Nanobody design against a bacterial DUF5615 domain-containing protein

A tryptophan marks the binding site on this bacterial DUF5615 domain-containing protein. It sits on a strand beside a helix bearing several serines.

Target sequence: MSILKIYLNENLSWKISKALRECGYDVVSSHETGMNAEEDDIQFEFAVSEKRAVVTNNFADFVKLCSEYSSSGKDHYGVIFTTKYTTSEIIRRLRILLKTMTAEQLKNQIRWLNEFD

Starting nanobody: QVQLVESGGGVVQPGRSLRLSCAASGSISMIIIMGWYRQAPGKQRELVASINDIEDTINYADSVKGRFTISRDNSKNTMYLQMNSLKPEDTAVYYCYAQQLAEIRPGAYQIYDYWGQGTQVTVSS

Folding the sequences together gives this model.
């Protein structure tokens, strides 16, 4: 099974990515990659270039980006939306996601972190 | 699957009006964009008008603003393009377009794009 690679967009704590890397998962954040000052389309393009699923709370902007990618015939590697959770709750749910999903299963898909409980 | 069927095209004189219709059928839940594109001979396909439910906006190409009106009747799953004050440069094949945020499994979604086959509009004296 291929292991998912994750990109944490904007207001998600870099501590989440650090904790998940300590568990052996490939997770980076916008802060750690220097992308936190960039517009969401540039961040999405970066995540796609590294074949990473994006975890974000910015529903409107990332649905729009998925829409634009689809209409342009471009692939992405998944977008996972989250509601407001504590750092520990996000970590817990992302561990379930990382244990249960493959990169192939998330390609071009939109999912919600709620379902990983 | 979504199917899109255009109607209402034809040949008209400059200054006249046409109303295009696009009926959507099939698995039509969660259509997030509907719109009209056109392609004139020798030109690239261009957006004419769209209803974007993601951003809650209606958009028009500059060349049609004030002359064309897009609308939607959700009870009939039909989109319309009212084309007034038609000009020879409006001559093109007009395509209905829809984008769907489709539930492919419980809790999993994917975006699909659909195109109609097109309807010819010819504005000629």
């Amino acid at each position: 099974m291929s292991i998912l690679k994750i990109y944490l967009n904007e207001n998600l704590s870099w501590k989440i990515s650090k904790a998940l890397r300590e568990c052996g998962y490939d997770v980076v954040s916008s802060h750690e990659t220097g992308m936190n000052a960039e517009e969401d389309d540039i961040q999405f393009e970066f995540a796609v270039s590294e074949k990473r699923a994006v975890v974000t709370n910015n529903f409107a902007d990332f649905v729009k980006l998925c829409s634009e990618y689809s209409s342009s015939g471009k692939d992405h590697y998944g977008v996972i939306f989250t509601t407001k959770y504590t750092t520990s709750e996000i970590i817990r749910r992302l561990r379930i996601l990382l244990k249960t999903m493959t990169a192939e299963q998330l390609k071009n898909q939109i999912r919600w972190l709620n379902e990983f409980d | 699957q979504v199917q899109l069927v255009e109607s209402g095209g034809g040949v008209v004189q400059p200054g006249r009006s046409l109303r295009l219709s696009c009926a959507a059928s099939g698995s039509i839940s969660m259509i997030i964009i509907m719109g009209w594109y056109r392609q004139a001979p020798g030109k690239q396909r261009e957006l004419v008008a769209s209803i974007n439910d993601i951003e809650d906006t209606i958009n028009y190409a500059d060349s049609v603003k004030g002359r064309f009106t897009i609308s939607r009747d959700n009870s009939k799953n039909t989109m319309y393009l009212q084309m007034n004050s038609l000009k020879p440069e409006d001559t093109a094949v007009y395509y209905c377009y829809a984008q769907q945020l489709a539930e492919i499994r419980p809790g999993a979604y994917q975006i699909y794009d659909y195109w109609g086959q097109g309807t010819q509009v010819t504005v000629s004296s």

Nothing here is measured in a lab: the structures are predicted, and each outcome is a model's judgment of the interface. Numbering is sequential along each chain, not by an antibody scheme. Mutated residues are always the binder's, and each design is compared with the baseline, the best design so far.

The first design makes L101N and R105Q in CDR3. Leu101 grazes target Ile110, and Arg105 lies near the like-charged target Arg111. The pair makes for a far worse predicted binder. No reliable pose emerges; losing the hydrophobic leucine may outweigh any relief of repulsion.

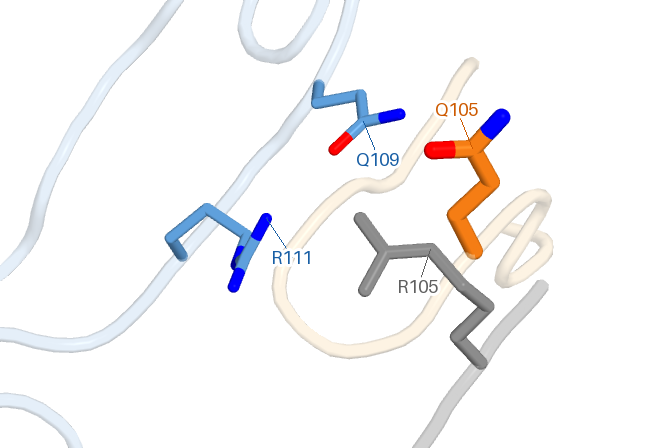
R105Q is overlaid on the baseline pose near target Gln109 and Arg111, with the old side chain gray, the new orange and the target blue. Dashes in these pictures mark polar contacts in a single prediction; a bond that most other predictions lack is treated as absent in the text.

I54V shortens a CDR2 residue resting on target Val63 and Lys64, while Q99M replaces a CDR3 glutamine hydrogen-bonded to target Ser67. Applied to the baseline, they strongly disfavor predicted binding. The model cannot place the binder confidently, perhaps because methionine cannot replace the amide's hydrogen bonds.

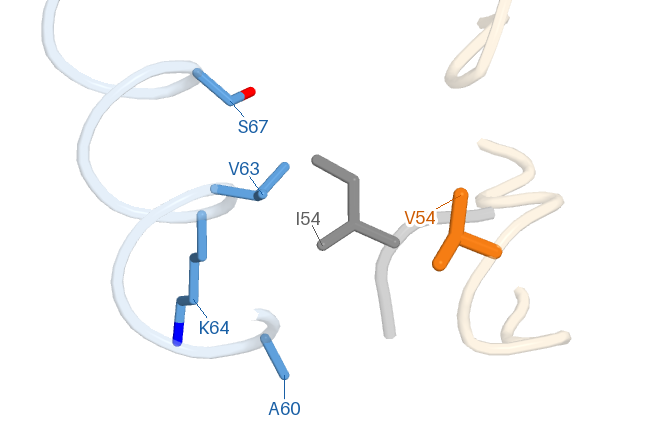
I54V is overlaid on the baseline pose near target Val63 and Lys64.

G107S and Y112R alter a glycine skimming target Ile110, Arg111, Trp112 and Glu115, and a tyrosine without steady contact. Afterward, computed affinity is about the same, and the baseline stands. Ser107 forms a backbone hydrogen bond with target Trp112, apparently to little effect.

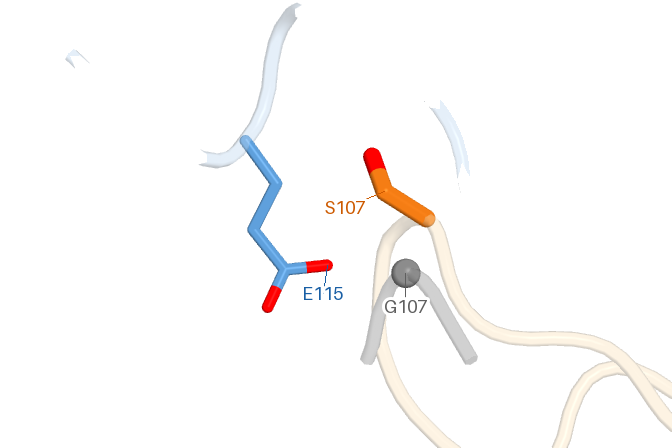
G107S is shown with target Glu115.

G107L changes the same glycine, and Q110R replaces a glutamine lying against target Asn108. They make for a better predicted binder and are carried forward. Leu107 pairs its backbone with target Trp112 and contacts that residue, Asn114 and Glu115, while Arg110 only brushes target Lys107 and Asn108. Either the added packing or the added charge could be responsible.

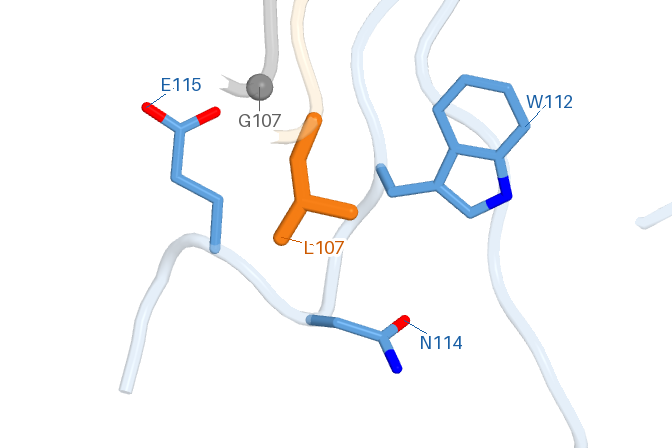
G107L is shown with target Trp112, Asn114 and Glu115.

I54F and I111Y put rings in place of Ile54, on the target helix, and Ile111, which nestles among target Cys66, Ser67, Ser70 and Ile110. They strongly disfavor modelled binding. With no dependable pose, one inference is that tyrosine overfills the space between helix and strand.

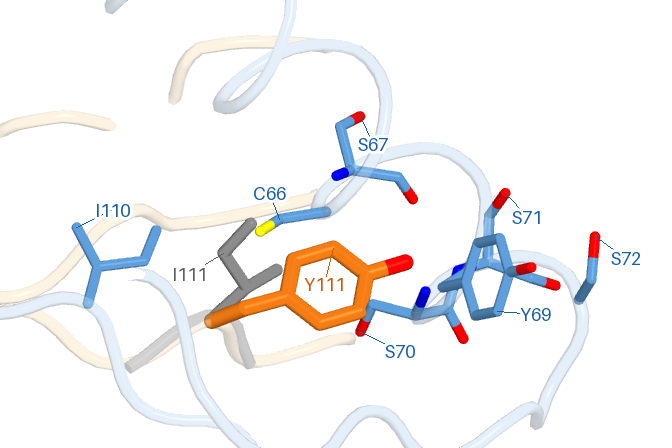
I111Y is overlaid on the baseline pose near target Cys66, Ser67, Ser70 and Ile110.

L107N and R110Q replace the leucine on target Trp112, Asn114 and Glu115 and the arginine near target Asn108. Predicted affinity is then lower. Asn107 keeps the backbone bond but packs only against target Trp112, and Gln110 makes glancing contacts. Reduced packing or the missing arginine may explain the drop.

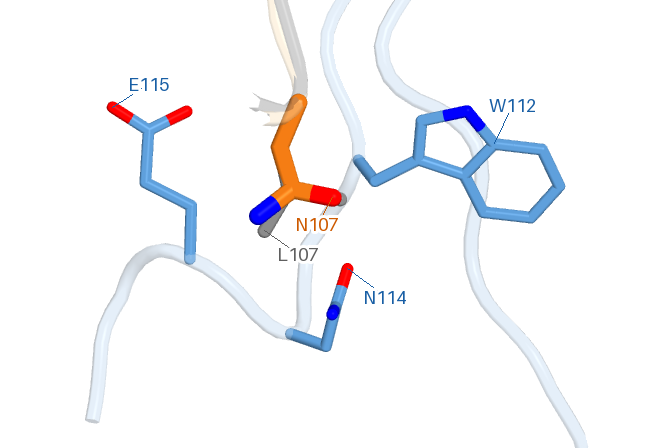
L107N is shown with target Trp112, Asn114 and Glu115.

L107F enlarges that leucine, and D113H replaces an aspartate hydrogen-bonded to target Ser70. The result is a far worse predicted binder. Phe107 retains the leucine's contacts, and His113 bonds to target Ser70 and reaches Ser71. Binder Gln99, however, loses part of its hold on target Ser67 and bonds to Ser71, suggesting that histidine disturbs the fit along the helix.

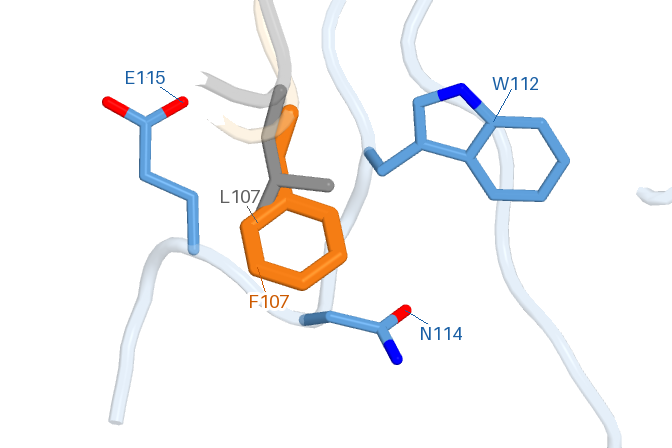
L107F is shown with target Trp112, Asn114 and Glu115.

R105W replaces the arginine near target Arg111, and Y109I replaces a tyrosine that pairs backbones with target Ile110 and leans on Trp112. Together they strongly disfavor computed binding. No clear pose remains; the strand pairing may need the tyrosine ring's support, or the new tryptophan may be too bulky.

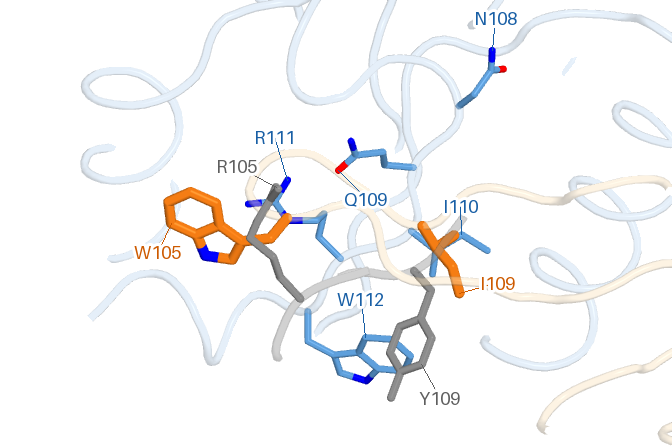
Y109I and R105W are overlaid on the baseline pose near target Ile110, Arg111 and Trp112.

A108F and R110N change an alanine tucked against target Arg111 and the arginine brushing target Lys107 and Asn108. Expected affinity is much lower. The binder's placement becomes uncertain, possibly because a ring cannot fit where a methyl group does.

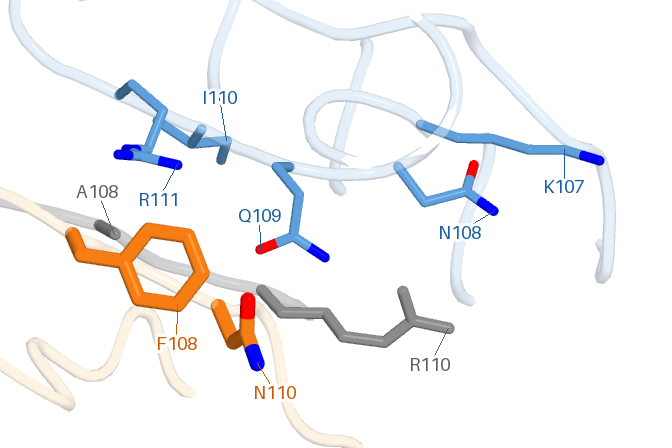
A108F and R110N are shown with target Lys107, Asn108 and Arg111.

R105A removes the charge near target Arg111, and D113T replaces the aspartate on target Ser70. They make for a better predicted binder, which becomes the baseline. Ala105 has no steady contact, while Thr113 bonds to target Ser70 and the backbone of Ser71. Binder Ile54 shifts onto target Phe59 and Ala60, and binder Glu55 nears the like-charged target Asp61. Less repulsion at position 105 and a hydroxyl suited to the serines may both help.

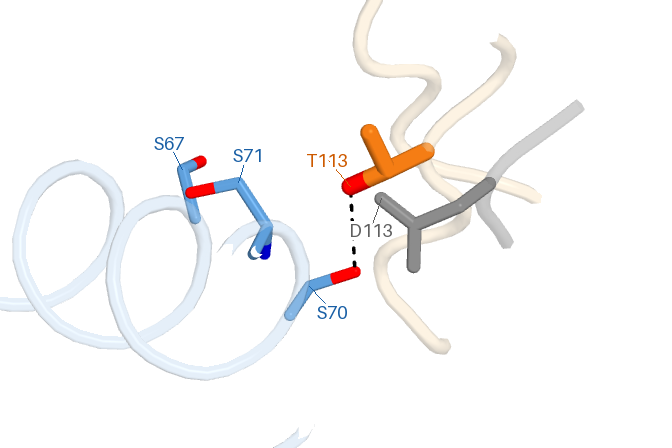
D113T is shown with target Ser67, Ser70 and Ser71.

M34V alters a CDR1 residue with no steady target contact, and L107G removes a leucine that now rests only on target Glu115. Applied to the baseline, they favor predicted binding, and both are kept. Val34 stays off the target and Gly107 merely skims it, so contacts do not explain the gain. The leucine is evidently dispensable here.

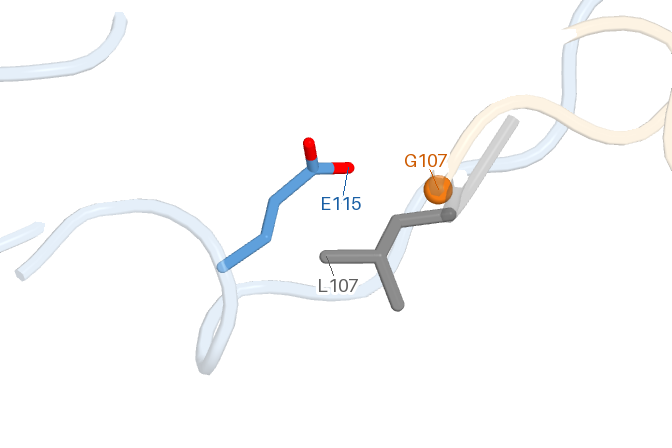
L107G is shown with target Glu115.

R110Q and T113D restore starting residues where arginine grazes target Asn108 and threonine engages target Ser70 and Ser71. Afterward, modelled affinity is much lower. Gln110 packs against target Asn108, and Asp113 keeps target Ser70 but loses Ser71. Binder Ile54 also leaves target Phe59 and Ala60. This reverses the shift seen when threonine arrived, suggesting that it helps set the pose, though arginine may matter too.

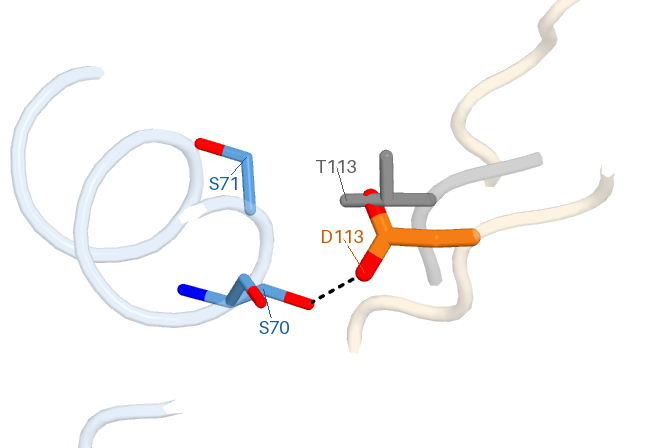
T113D is shown with target Ser70 and Ser71.

I54L and I104V change isoleucines lying on target Phe59 and Ala60 and on target Gln109, respectively. They make for a far worse predicted binder. No trustworthy pose is found, which suggests that at least one site needs a particular shape as well as hydrophobicity.

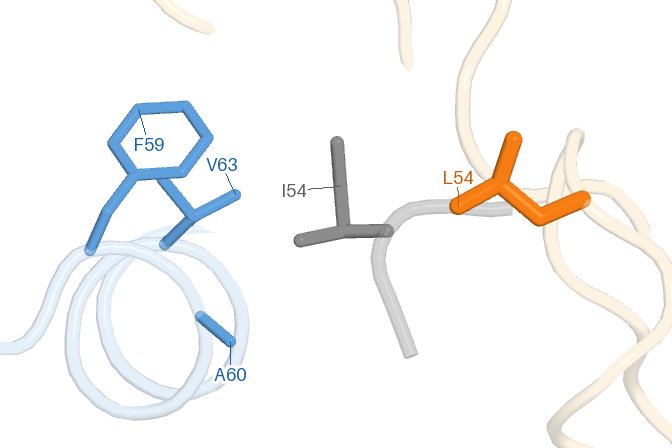
I54L is overlaid on the baseline pose near target Phe59, Ala60 and Val63.

A108W enlarges the alanine against target Arg111, and I111G removes the side chain bridging the target's helix and strand. They strongly disfavor predicted binding. The model settles on no pose; crowding at one position and a cavity at the other are both plausible.

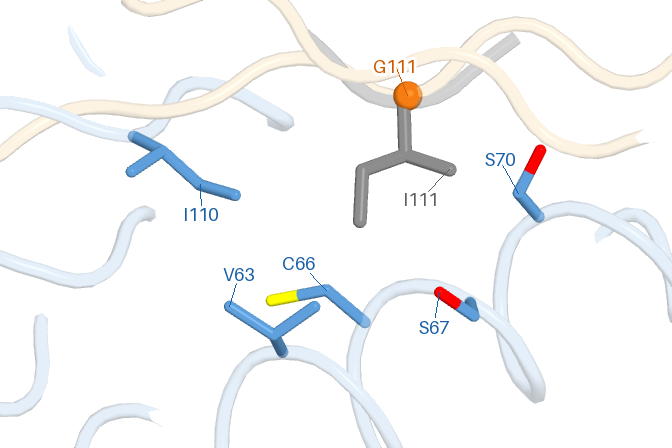
I111G is overlaid on the baseline pose near target Cys66, Ser67, Ser70 and Ile110.

G107D and Y109R replace the glycine near target Glu115 and the tyrosine on target Ile110 and Trp112. Computed affinity is then much lower. Both new residues form backbone bonds to the strand, but Asp107 presses an acid against target Glu115, and Arg109 loses the packing on target Ile110. Repulsion and the missing ring are likely contributors.

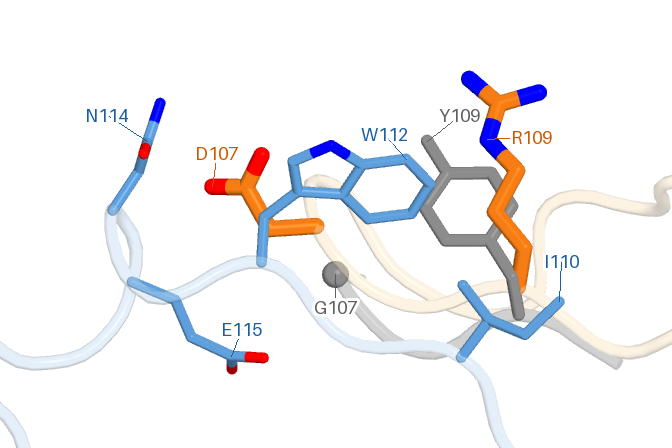
Y109R and G107D are shown with target Ile110, Trp112 and Glu115.

N52H changes a CDR2 residue grazing target Lys64, and L101Y a leucine lightly touching target Phe59 and Ile110. They make for an essentially unchanged predicted binder and are not kept. His52 remains peripheral, while Tyr101 packs against target Phe59 and Ile110 and hydrogen-bonds to Trp112. A ring seems to fit, but the added contacts bring no clear gain.

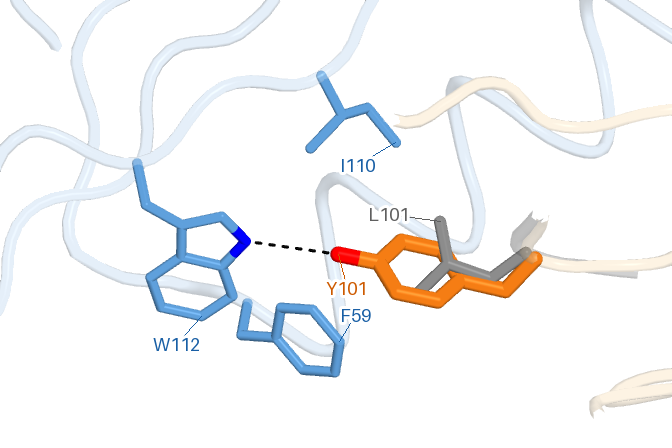
L101Y is shown with target Phe59, Ile110 and Trp112.

The best design carries M34V, R105A, Q110R and D113T, with glycine restored at position 107. It is predicted to bind far better than the starting nanobody, through a confidently modelled interface.

Final sequence: QVQLVESGGGVVQPGRSLRLSCAASGSISMIIIVGWYRQAPGKQRELVASINDIEDTINYADSVKGRFTISRDNSKNTMYLQMNSLKPEDTAVYYCYAQQLAEIAPGAYRIYTYWGQGTQVTVSS

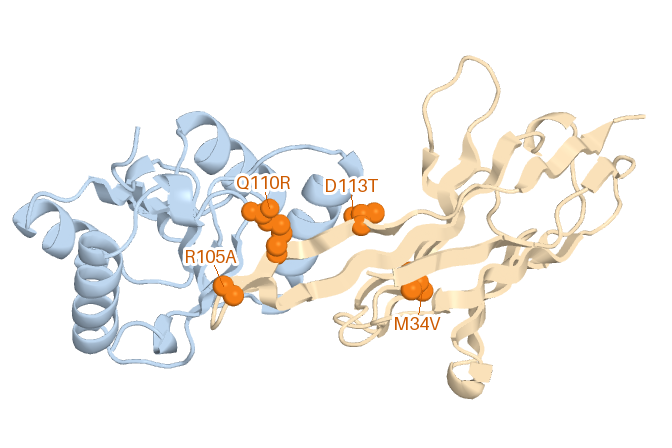
The final complex shows the target in pale blue and the binder in pale orange, with side chains that differ from the start as orange spheres.

The predictions favor a CDR3 that spans the target's strand and helix, although every mutation comes paired, so each preference is an inference. On the strand, they favor an aromatic Tyr109 against target Ile110 and Trp112, a small Ala108 against target Arg111, and Ile104 on target Gln109. Binder Ile111 bridges strand and helix with a medium-sized aliphatic side chain. Along the helix, they favor Ile54 on target Phe59 and Ala60, a salt bridge from Glu55 to target Lys64, and neutral hydrogen-bonding partners for the serines: Gln99 for target Ser67 and Thr113 for target Ser70.

At the binder's periphery, the predictions favor a small neutral residue at 105 and arginine at 110, since every design that removes Arg110 fares worse despite its faint contacts. Position 107 needs no side chain, and 101 accepts leucine or tyrosine. They argue against bulk at 108, replacing the isoleucines at 54 and 111, losing the ring at 109, and putting like charges beside target Arg111 or Glu115.